# Antibody substitutions at a sialoadhesin Ig-like domain

The target is an Ig-like C2-type domain of human sialoadhesin, a macrophage surface receptor. The site consists mostly of β-strands, with adjoining loops and a short helical segment.

Target sequence: EGVRVILAPEAAVPEGAPITVTCADPAAHAPTLYTWYHNGRWLQEGPAASLSFLVATRAHAGAYSCQAQDAQGTRSSRPAALQ

Starting antibody Fv: VH: EVQLVESGGGLVQPGGSLRLSCAASGFTLSDDQMNWVRQAPGKGLEWVGEIDNTFLGGTTHYAESVKGRFTISRDDSKNSLYLQMNSLKTEDTAVYYCARTAKSEGGGRPRRTGFDPWGQGTTVTVSS VL: DIVMTQTPLSLSVTPGQPASISCKSSQSLTTGNGYTYLNWVLQKPGQSPQRLIYEVSNRDSGVPDRFSGSGSGTDFTLKISRVEAEDVGVYYCMQSFYGYTFGQGTKLEIK

Predicted complex (target, then binder):
């Protein structure tokens, strides 16, 4: 609850189109560390709340989830599918 | 045999621009997060910024001291990382290192564990 | 930003004697998952920095066991049980939680 993965402009985009994947955490307090997962596998962690894909490929398809870590603790999102 | 080699340093006047390069060998640079770190003469280490791997779209994040003036980029065909420095100031005088973000997988979850390896450094002098 | 404060800034040690370096962070580096984002970096004279210890206490490959790290939360310590001539250099603590911040460095010299 609270932390969500937001896909913009929408969850289904054609190949080559831009897409932004955002870890939206309304409880976040700076500084926040974001950890990203694709299909349950760790991708990376860093300070950026968004992943921007200027040219979407089939490899980007799948379920994205994130964790936001700050002084208050760790909060996890439910997966959101990119198609 | 993993190596990082910086180049492109030199003398430049305040307000000028300079582009640094970091050539990677022994690993595929586009698979990793990469960083720039600098060290002013006689001073400690200061993180400059990072760029994510290619799958993640190469998202960048910068220290406040350089935000808006420095841009990190990468060229996968050359296995190279770049730092474009604009509007240079005398306080940007430093040795600049590229470094790969290290990670540990112990305990069941990968985590960032600092930088390994570091390059050899290239010197930038901003002076009138 | 997370401020990292090292003490002492300079340390002169007789060979064979121990050395201890303190590092304090302005906020906890331990997250709710129990992981602690504190690392130690060594820069030997004339060389680039190299990672020494990660996650408080894990020695990097090739680091002798005379180096040990400890601490939690905001307080961390690097110890060298018996200093050798090859240990000279500047030691930095470093947080890797957010935006990477280094301590000021501790210069280790041999008496």
């Amino acid at each position: 609850e609270g932390v969500r993965v937001i896909l913009a402009p929408e969850a289904a985009v054609p190949e080559g189109a831009p897409i932004t994947v955002t870890c939206a955490d309304p409880a976040a307090h700076a500084p926040t560390l974001y950890t990203w997962y694709h299909n349950g596998r760790w991708l990376q962690e860093g300070p950026a709340a968004s992943l921007s894909f200027l040219v979407a490929t089939r490899a980007h398809a799948g379920a994205y989830s994130c964790q936001a870590q700050d002084a208050q603790g760790t909060r996890s999102s439910r997966p959101a599918a990119l198609q | 045999e993993v190596q990082l080699v910086e180049s492109g340093g030199g003398l430049v006047q305040p307000g000028g621009s300079l582009r640094l390069s970091c050539a990677a060998s022994g690993f595929t640079l586009s698979d990793d997060q990469m960083n720039w770190v600098r060290q002013a003469p006689g001073k400690g280490l200061e993180w400059v910024g990072e760029i994510d791997n290619t799958f993640l779209g190469g998202t960048t994040h910068y220290a406040e001291s350089v935000k808006g003036r420095f841009t990190i980029s990468r060229d996968d065909s050359k296995n190279s990382l770049y730092l474009q420095m604009n509007s240079l100031k005398t306080e940007d005088t430093a040795v600049y290192y590229c470094a790969r973000t290290a990670k540990s997988e112990g305990g069941g979850r990968p985590r960032r564990t600092g930088f390994d390896p570091w390059g050899q450094g290239t010197t930038v002098t901003v002076s009138s | 930003d997370i401020v990292m404060t090292q003490t002492p800034l300079s340390l002169s040690v007789t060979p064979g004697q121990p050395a201890s370096i303190s590092c304090k962070s302005s906020q906890s580096l331990t997250t709710g998952n129990g992981y602690t984002y504190l690392n130690w970096v060594l820069q030997k004279p004339g060389q680039s920095p190299q990672r020494l210890i990660y996650e408080v206490s894990n020695r990097d490959s090739g680091v002798p066991d005379r180096f040990s790290g400890s601490g939690s939360g905001t307080d961390f310590t690097l110890k060298i049980s018996r200093v050798e001539a090859e240990d000279v250099g500047v030691y930095y603590c470093m947080q890797s939680f957010y935006g990477y911040t280094f301590g000021q460095g501790t210069k280790l010299e041999i008496k």

H: and L: mark heavy- and light-chain residues, numbered sequentially along each chain, and unprefixed residues belong to the target. All structures and binding effects are a prediction model's plausible guesses, not measurements. Each design is built on and compared with the reference, meaning the best design so far, and its substitutions carry forward only if it becomes the new reference.

## H:N53->H / L:N33->L

Computed binding stays about level. In CDR-H2, histidine turns a marginal contact with L43 into a hydrogen bond to its backbone. In CDR-L1, leucine rests against T74 as asparagine does. The pair gains a bond without any net benefit.

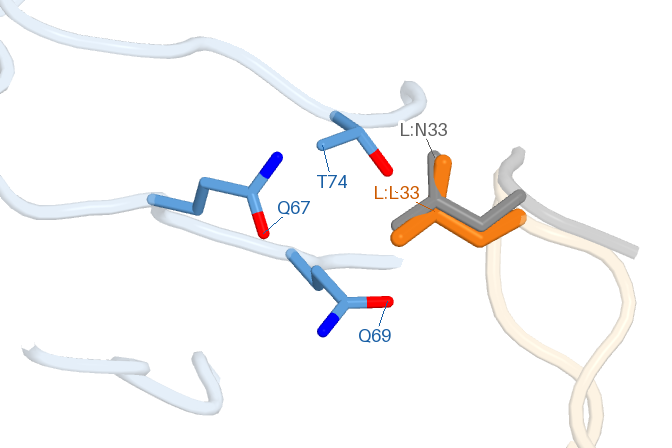
L:N33->L near Q67, Q69 and T74, with the old side chain gray, the new one orange and target residues blue. The close-ups each come from a single predicted structure, whose polar contacts are dashed; the description keeps to bonds found in a majority of the models.

## H:P110->Y / L:N33->A

The calculation disfavors this pair. In the reference, H:P110 in CDR-H3 lies against W42 and hydrogen-bonds to it through the backbone, while L:N33 touches T74. The variant cannot be placed reliably, so its contacts offer no explanation.

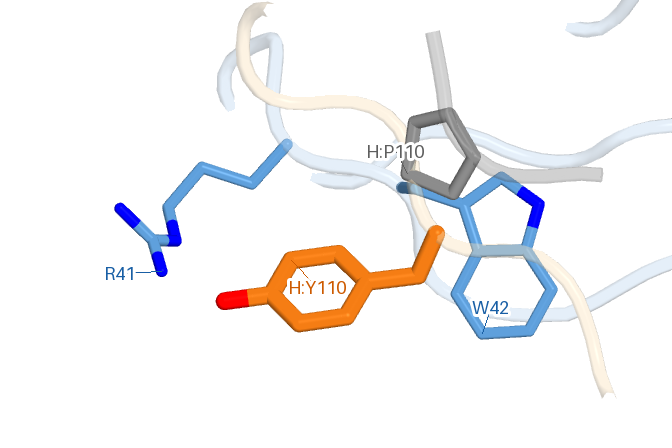
H:P110->Y beside R41 and W42.

## H:R109->Q / L:Y37->H

The prediction hardly moves. Glutamine in CDR-H3 keeps arginine's hydrogen bond to Y37 but cannot form its salt bridge with E45. The smaller histidine in CDR-L1 only grazes L33 and E45, where tyrosine packs. These contacts appear dispensable in this background.

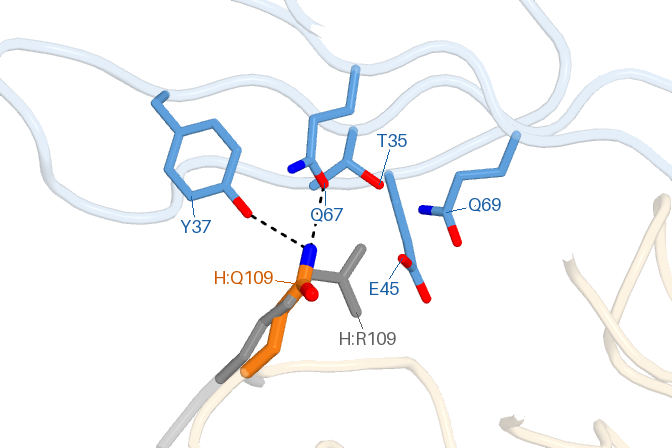
H:R109->Q among T35, Y37, E45, Q67 and Q69.

## L:Y98->G / L:G99->Y

Computed binding goes up, and this becomes the reference. The tyrosine effectively moves one step along CDR-L3, giving up P31 and T32 while still covering P47. Glycine at L:98 barely reaches P47, but it may let the loop seat the neighboring ring more comfortably.

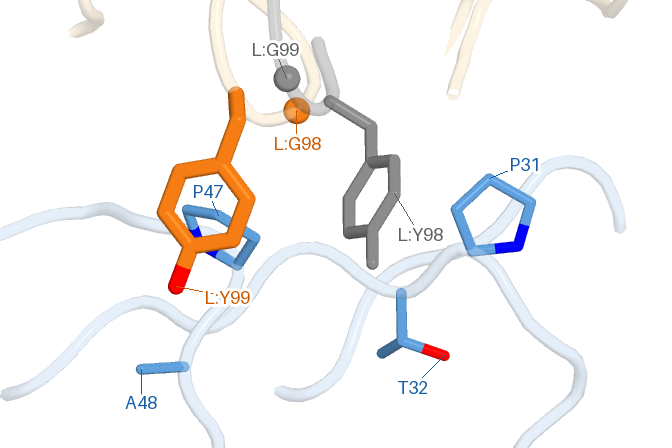
L:Y98->G / L:G99->Y with P31, T32, P47 and A48.

## L:G98->Y / L:Y99->F

This combination is expected to hurt. Tyrosine at L:98 again meets P31, T32 and P47, and phenylalanine stays on P47. However, H:R112 loses its salt bridge to E45 and its hydrogen bond to that residue's backbone. Two adjacent rings may shift how the antibody sits.

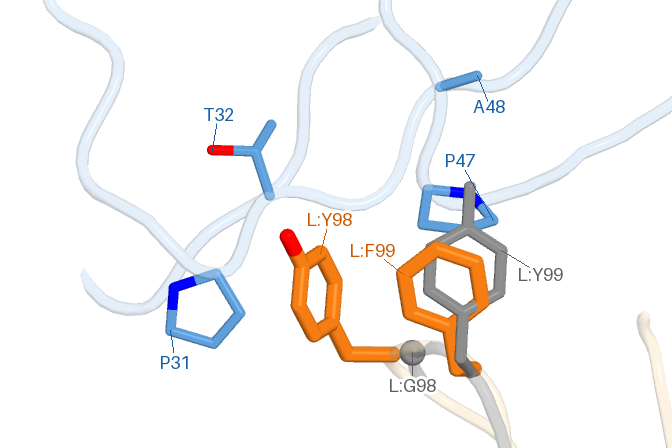
L:G98->Y / L:Y99->F with P31, T32, P47 and A48.

## L:Y99->K

Computed binding goes down. Lysine still touches P47, but a flexible, charged chain probably covers proline less well than an aromatic face. The H:R112 salt bridge to E45 also disappears, as do hydrogen bonds from H:R109 to Q69 and L:N33 to T74.

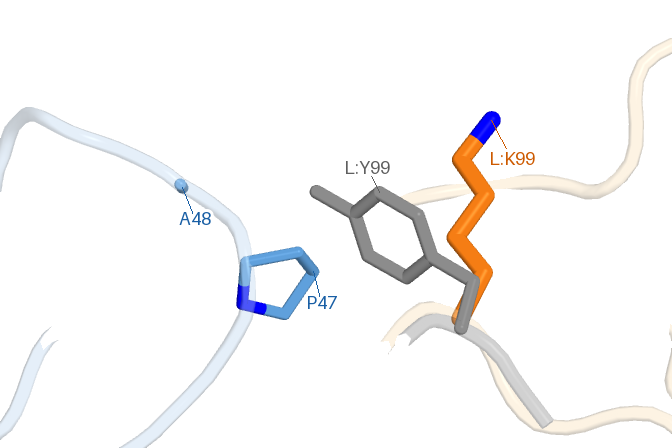
L:Y99->K beside P47 and A48.

## H:D52->S / L:N33->R

The calculation is indifferent to this pair. Serine in CDR-H2 drops the hydrogen bond to Q44, and arginine trades the one to T74 for glancing contacts with Q67, Q69 and T74. H:R112 also loses its E45 salt bridge and a hydrogen bond, so those losses are not always costly.

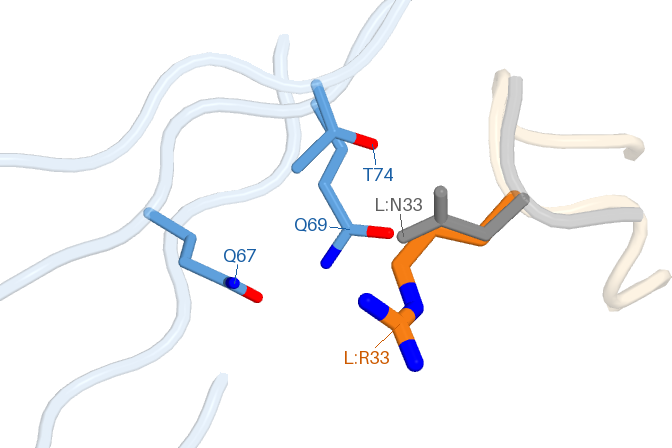
L:N33->R near Q67, Q69 and T74.

## H:F55->R / L:Y37->R

These substitutions are disfavored by the calculation. H:F55 in CDR-H2 nestles among H38, L43, A59 and H60, with a backbone hydrogen bond to H60, whereas arginine only skims that patch. At L:37, a salt bridge to E45 replaces tyrosine's packing and hydrogen bond, and hydrogen bonds elsewhere vanish. Losing the phenyl ring is a plausible cause, though it is not isolated here.

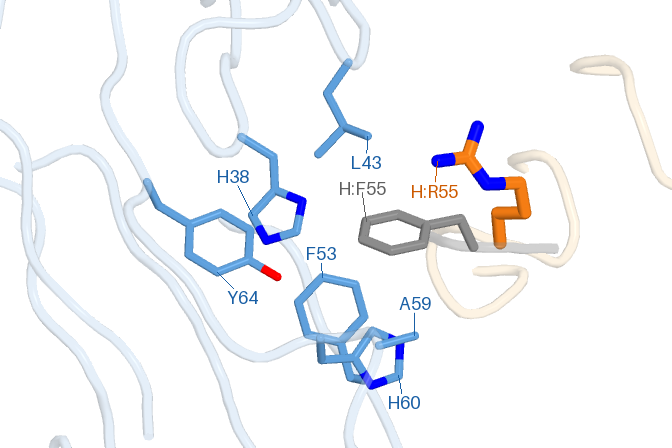
H:F55->R among H38, L43, F53, A59 and H60.

## H:D52->H

Predicted binding is essentially unchanged. Histidine only brushes Q44, to which aspartate hydrogen-bonds. That bond seems to be worth little, perhaps because water can satisfy Q44 just as well.

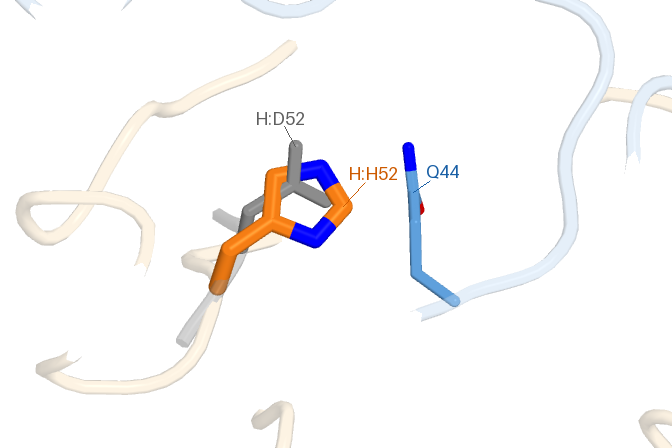
H:D52->H beside Q44.

## H:D52->E / L:S28->G

This design is expected neither to help nor to hurt. Glutamate preserves the charge and the Q44 hydrogen bond, and L:28 in CDR-L1 has no lasting target contact either way. The H:R112 salt bridge is again lost without an evident penalty.

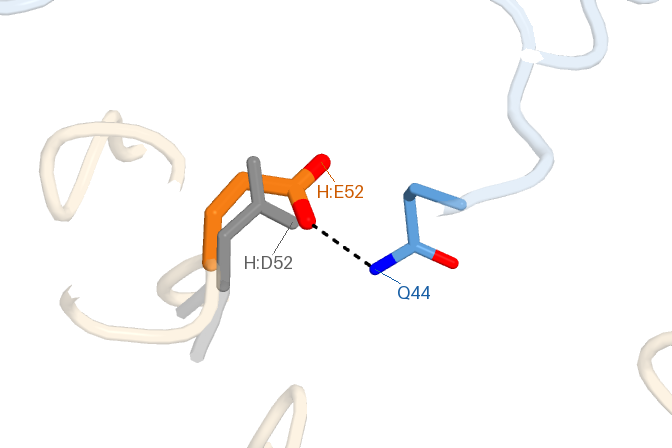
H:D52->E beside Q44.

## H:P110->K / L:Y99->P

Computed binding drops. Lysine retains proline's packing and backbone bond with W42, and the new proline at L:99 still meets P47. The same polar links to E45, Q69 and T74 disappear as with L:Y99->K, so removing the tyrosine may contribute, as may altered loop stiffness.

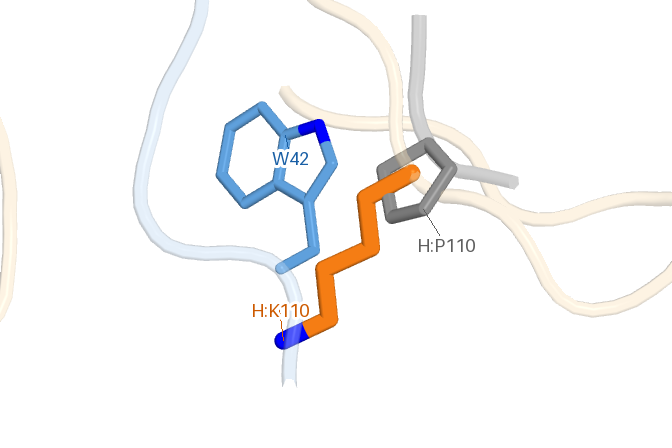
H:P110->K beside W42.

## H:K103->Y

The calculation favors this substitution, making it the new reference. Both side chains lie against W42 from CDR-H3, so the difference probably lies in the quality of the contact. Tyrosine offers the indole a broad, rigid surface with no charge to desolvate.

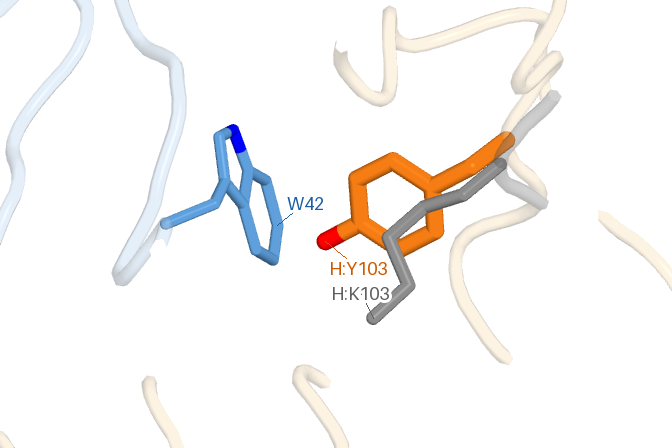
H:K103->Y beside W42.

## H:D52->L / H:G57->S

Together these are expected to help, and both enter the reference. Where glycine has no stable contact, serine in CDR-H2 hydrogen-bonds to the backbone of S52 and L54 and leans on L54. H:F55 gains contact with F53, while H:T59 releases the S52 backbone and leucine forfeits the Q44 bond. Serine is the likelier contributor given the tolerance at H:52, but neither substitution is tested alone.

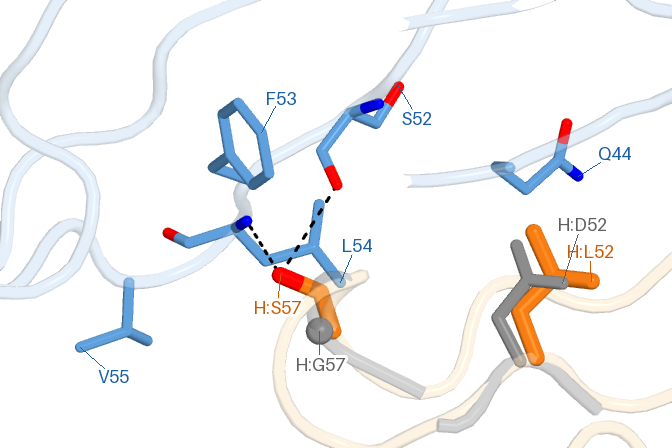
H:D52->L / H:G57->S with Q44, S52, F53 and L54.

## H:Q33->D / H:R112->Y

Computed binding falls sharply. H:R112 in CDR-H3 holds E45 through a salt bridge and hydrogen bonds. Tyrosine lies against W42 and E45 and still bonds to the E45 backbone, but lacks the charge. Aspartate in CDR-H1 loses a faint Q44 contact, and contacts from H:L56, H:S57 and L:F97 thin out. Both substitutions make the binder more negative, which may suit the region around E45 poorly.

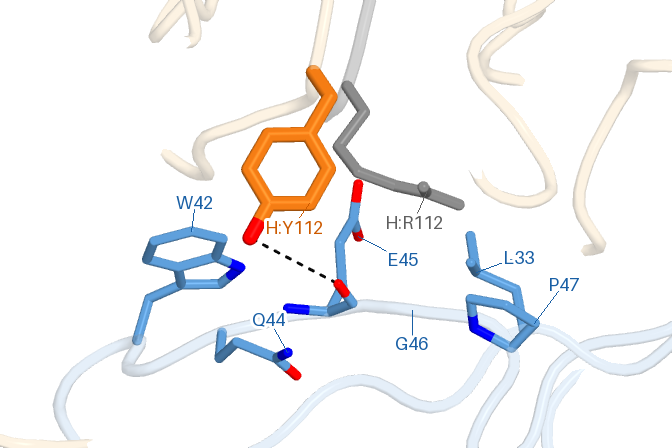
H:R112->Y near W42, Q44, E45 and P47.

## H:L56->F / H:P110->R

The pair is predicted to hurt. Phenylalanine in CDR-H2 meets L43, Q44, L51 and F53 just as leucine does, and arginine keeps proline's W42 contacts. Elsewhere, new contacts with Q44 and W42 accompany losses at A59, S52 and E45. The contacts single out no clear cause.

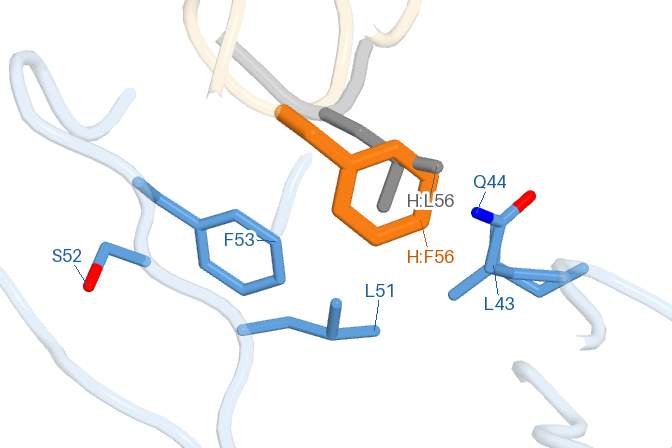
H:L56->F among L43, Q44, L51 and F53.

## H:R109->V / L:G98->A

Computed binding holds steady. In this reference, H:R109 rests on T35 and hydrogen-bonds to Q67 and Q69, while valine scarcely reaches the target. Alanine, like glycine, stays at the margin of P47, and L:N33 gains a backbone bond to T74. Arginine at H:109 again looks replaceable.

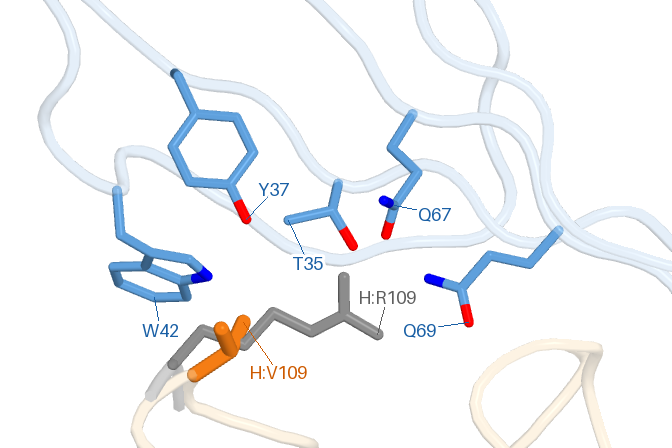
H:R109->V among T35, Y37, W42, Q67 and Q69.

## H:F55->G

Modelled binding goes down. Packing against H38, L43, F53, A59 and H60 shrinks to faint contact with F53 and H60, and hydrogen bonds to H60, Q69 and D70 are lost. This single substitution supports the idea that the ring helps anchor CDR-H2, although glycine may also loosen the loop.

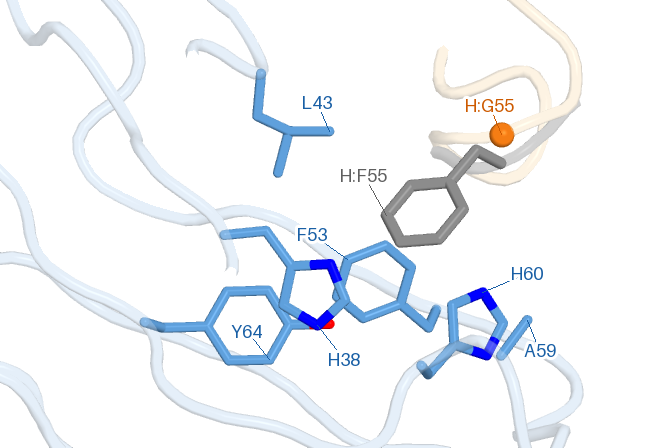
H:F55->G among H38, L43, F53, A59 and H60.

## H:L56->I / L:Y99->G

The calculation disfavors this design. Isoleucine keeps L43, Q44 and L51 but misses F53, and glycine leaves P47 largely uncovered. H:R112 swaps some polar links to E45 for simple packing, and L:G32 loses its backbone bond with D70. Either substitution could be responsible.

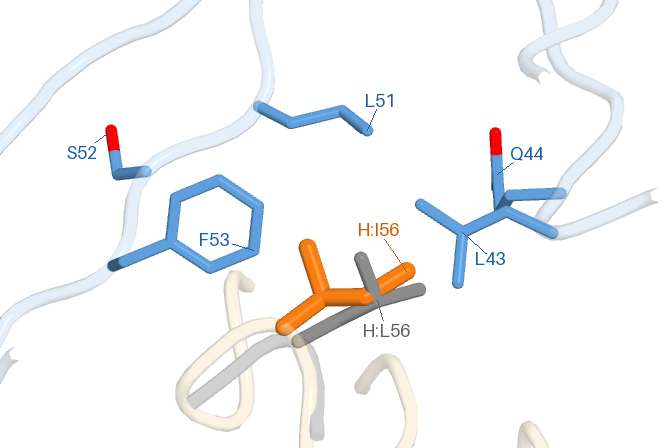
H:L56->I among L43, Q44, L51 and F53.

## The best design and what the target wants

The best design combines L:Y98->G / L:G99->Y / H:K103->Y / H:D52->L / H:G57->S, and its computed binding is far better than that of the start, with a confidently predicted interface.

Final Fv: VH: EVQLVESGGGLVQPGGSLRLSCAASGFTLSDDQMNWVRQAPGKGLEWVGEILNTFLSGTTHYAESVKGRFTISRDDSKNSLYLQMNSLKTEDTAVYYCARTAYSEGGGRPRRTGFDPWGQGTTVTVSS VL: DIVMTQTPLSLSVTPGQPASISCKSSQSLTTGNGYTYLNWVLQKPGQSPQRLIYEVSNRDSGVPDRFSGSGSGTDFTLKISRVEAEDVGVYYCMQSFGYYTFGQGTKLEIK

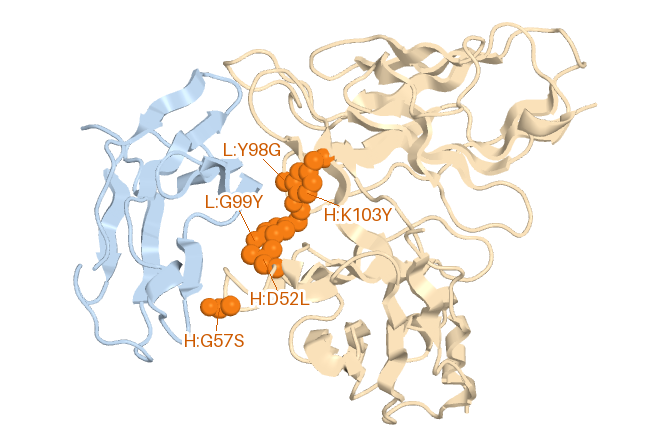
The final complex, with the target pale blue, the binder pale orange and side chains that differ from the start as orange spheres.

The predictions favor aromatic rings on the target's nonpolar patches: H:F55 near L43, F53 and H60, H:Y103 on W42, and L:Y99 on P47, next to a small residue at L:98. They also favor keeping H:L56 against L51 and F53, H:P110 against W42 and a positive H:R112 at E45, with a small hydrogen-bonding side chain at H:57 facing the backbone of S52 and L54. The evidence for those positions and for L:98 comes only from paired substitutions.

H:52, H:109 and L:33 accept varied side chains, so their hydrogen bonds appear to be lower priorities. The calculations argue against replacing the rings at H:55 or L:99 with glycine or a positive charge, placing rings at both L:98 and L:99, and enlarging H:110. They argue most strongly against removing the H:R112 charge while adding an acid at H:33.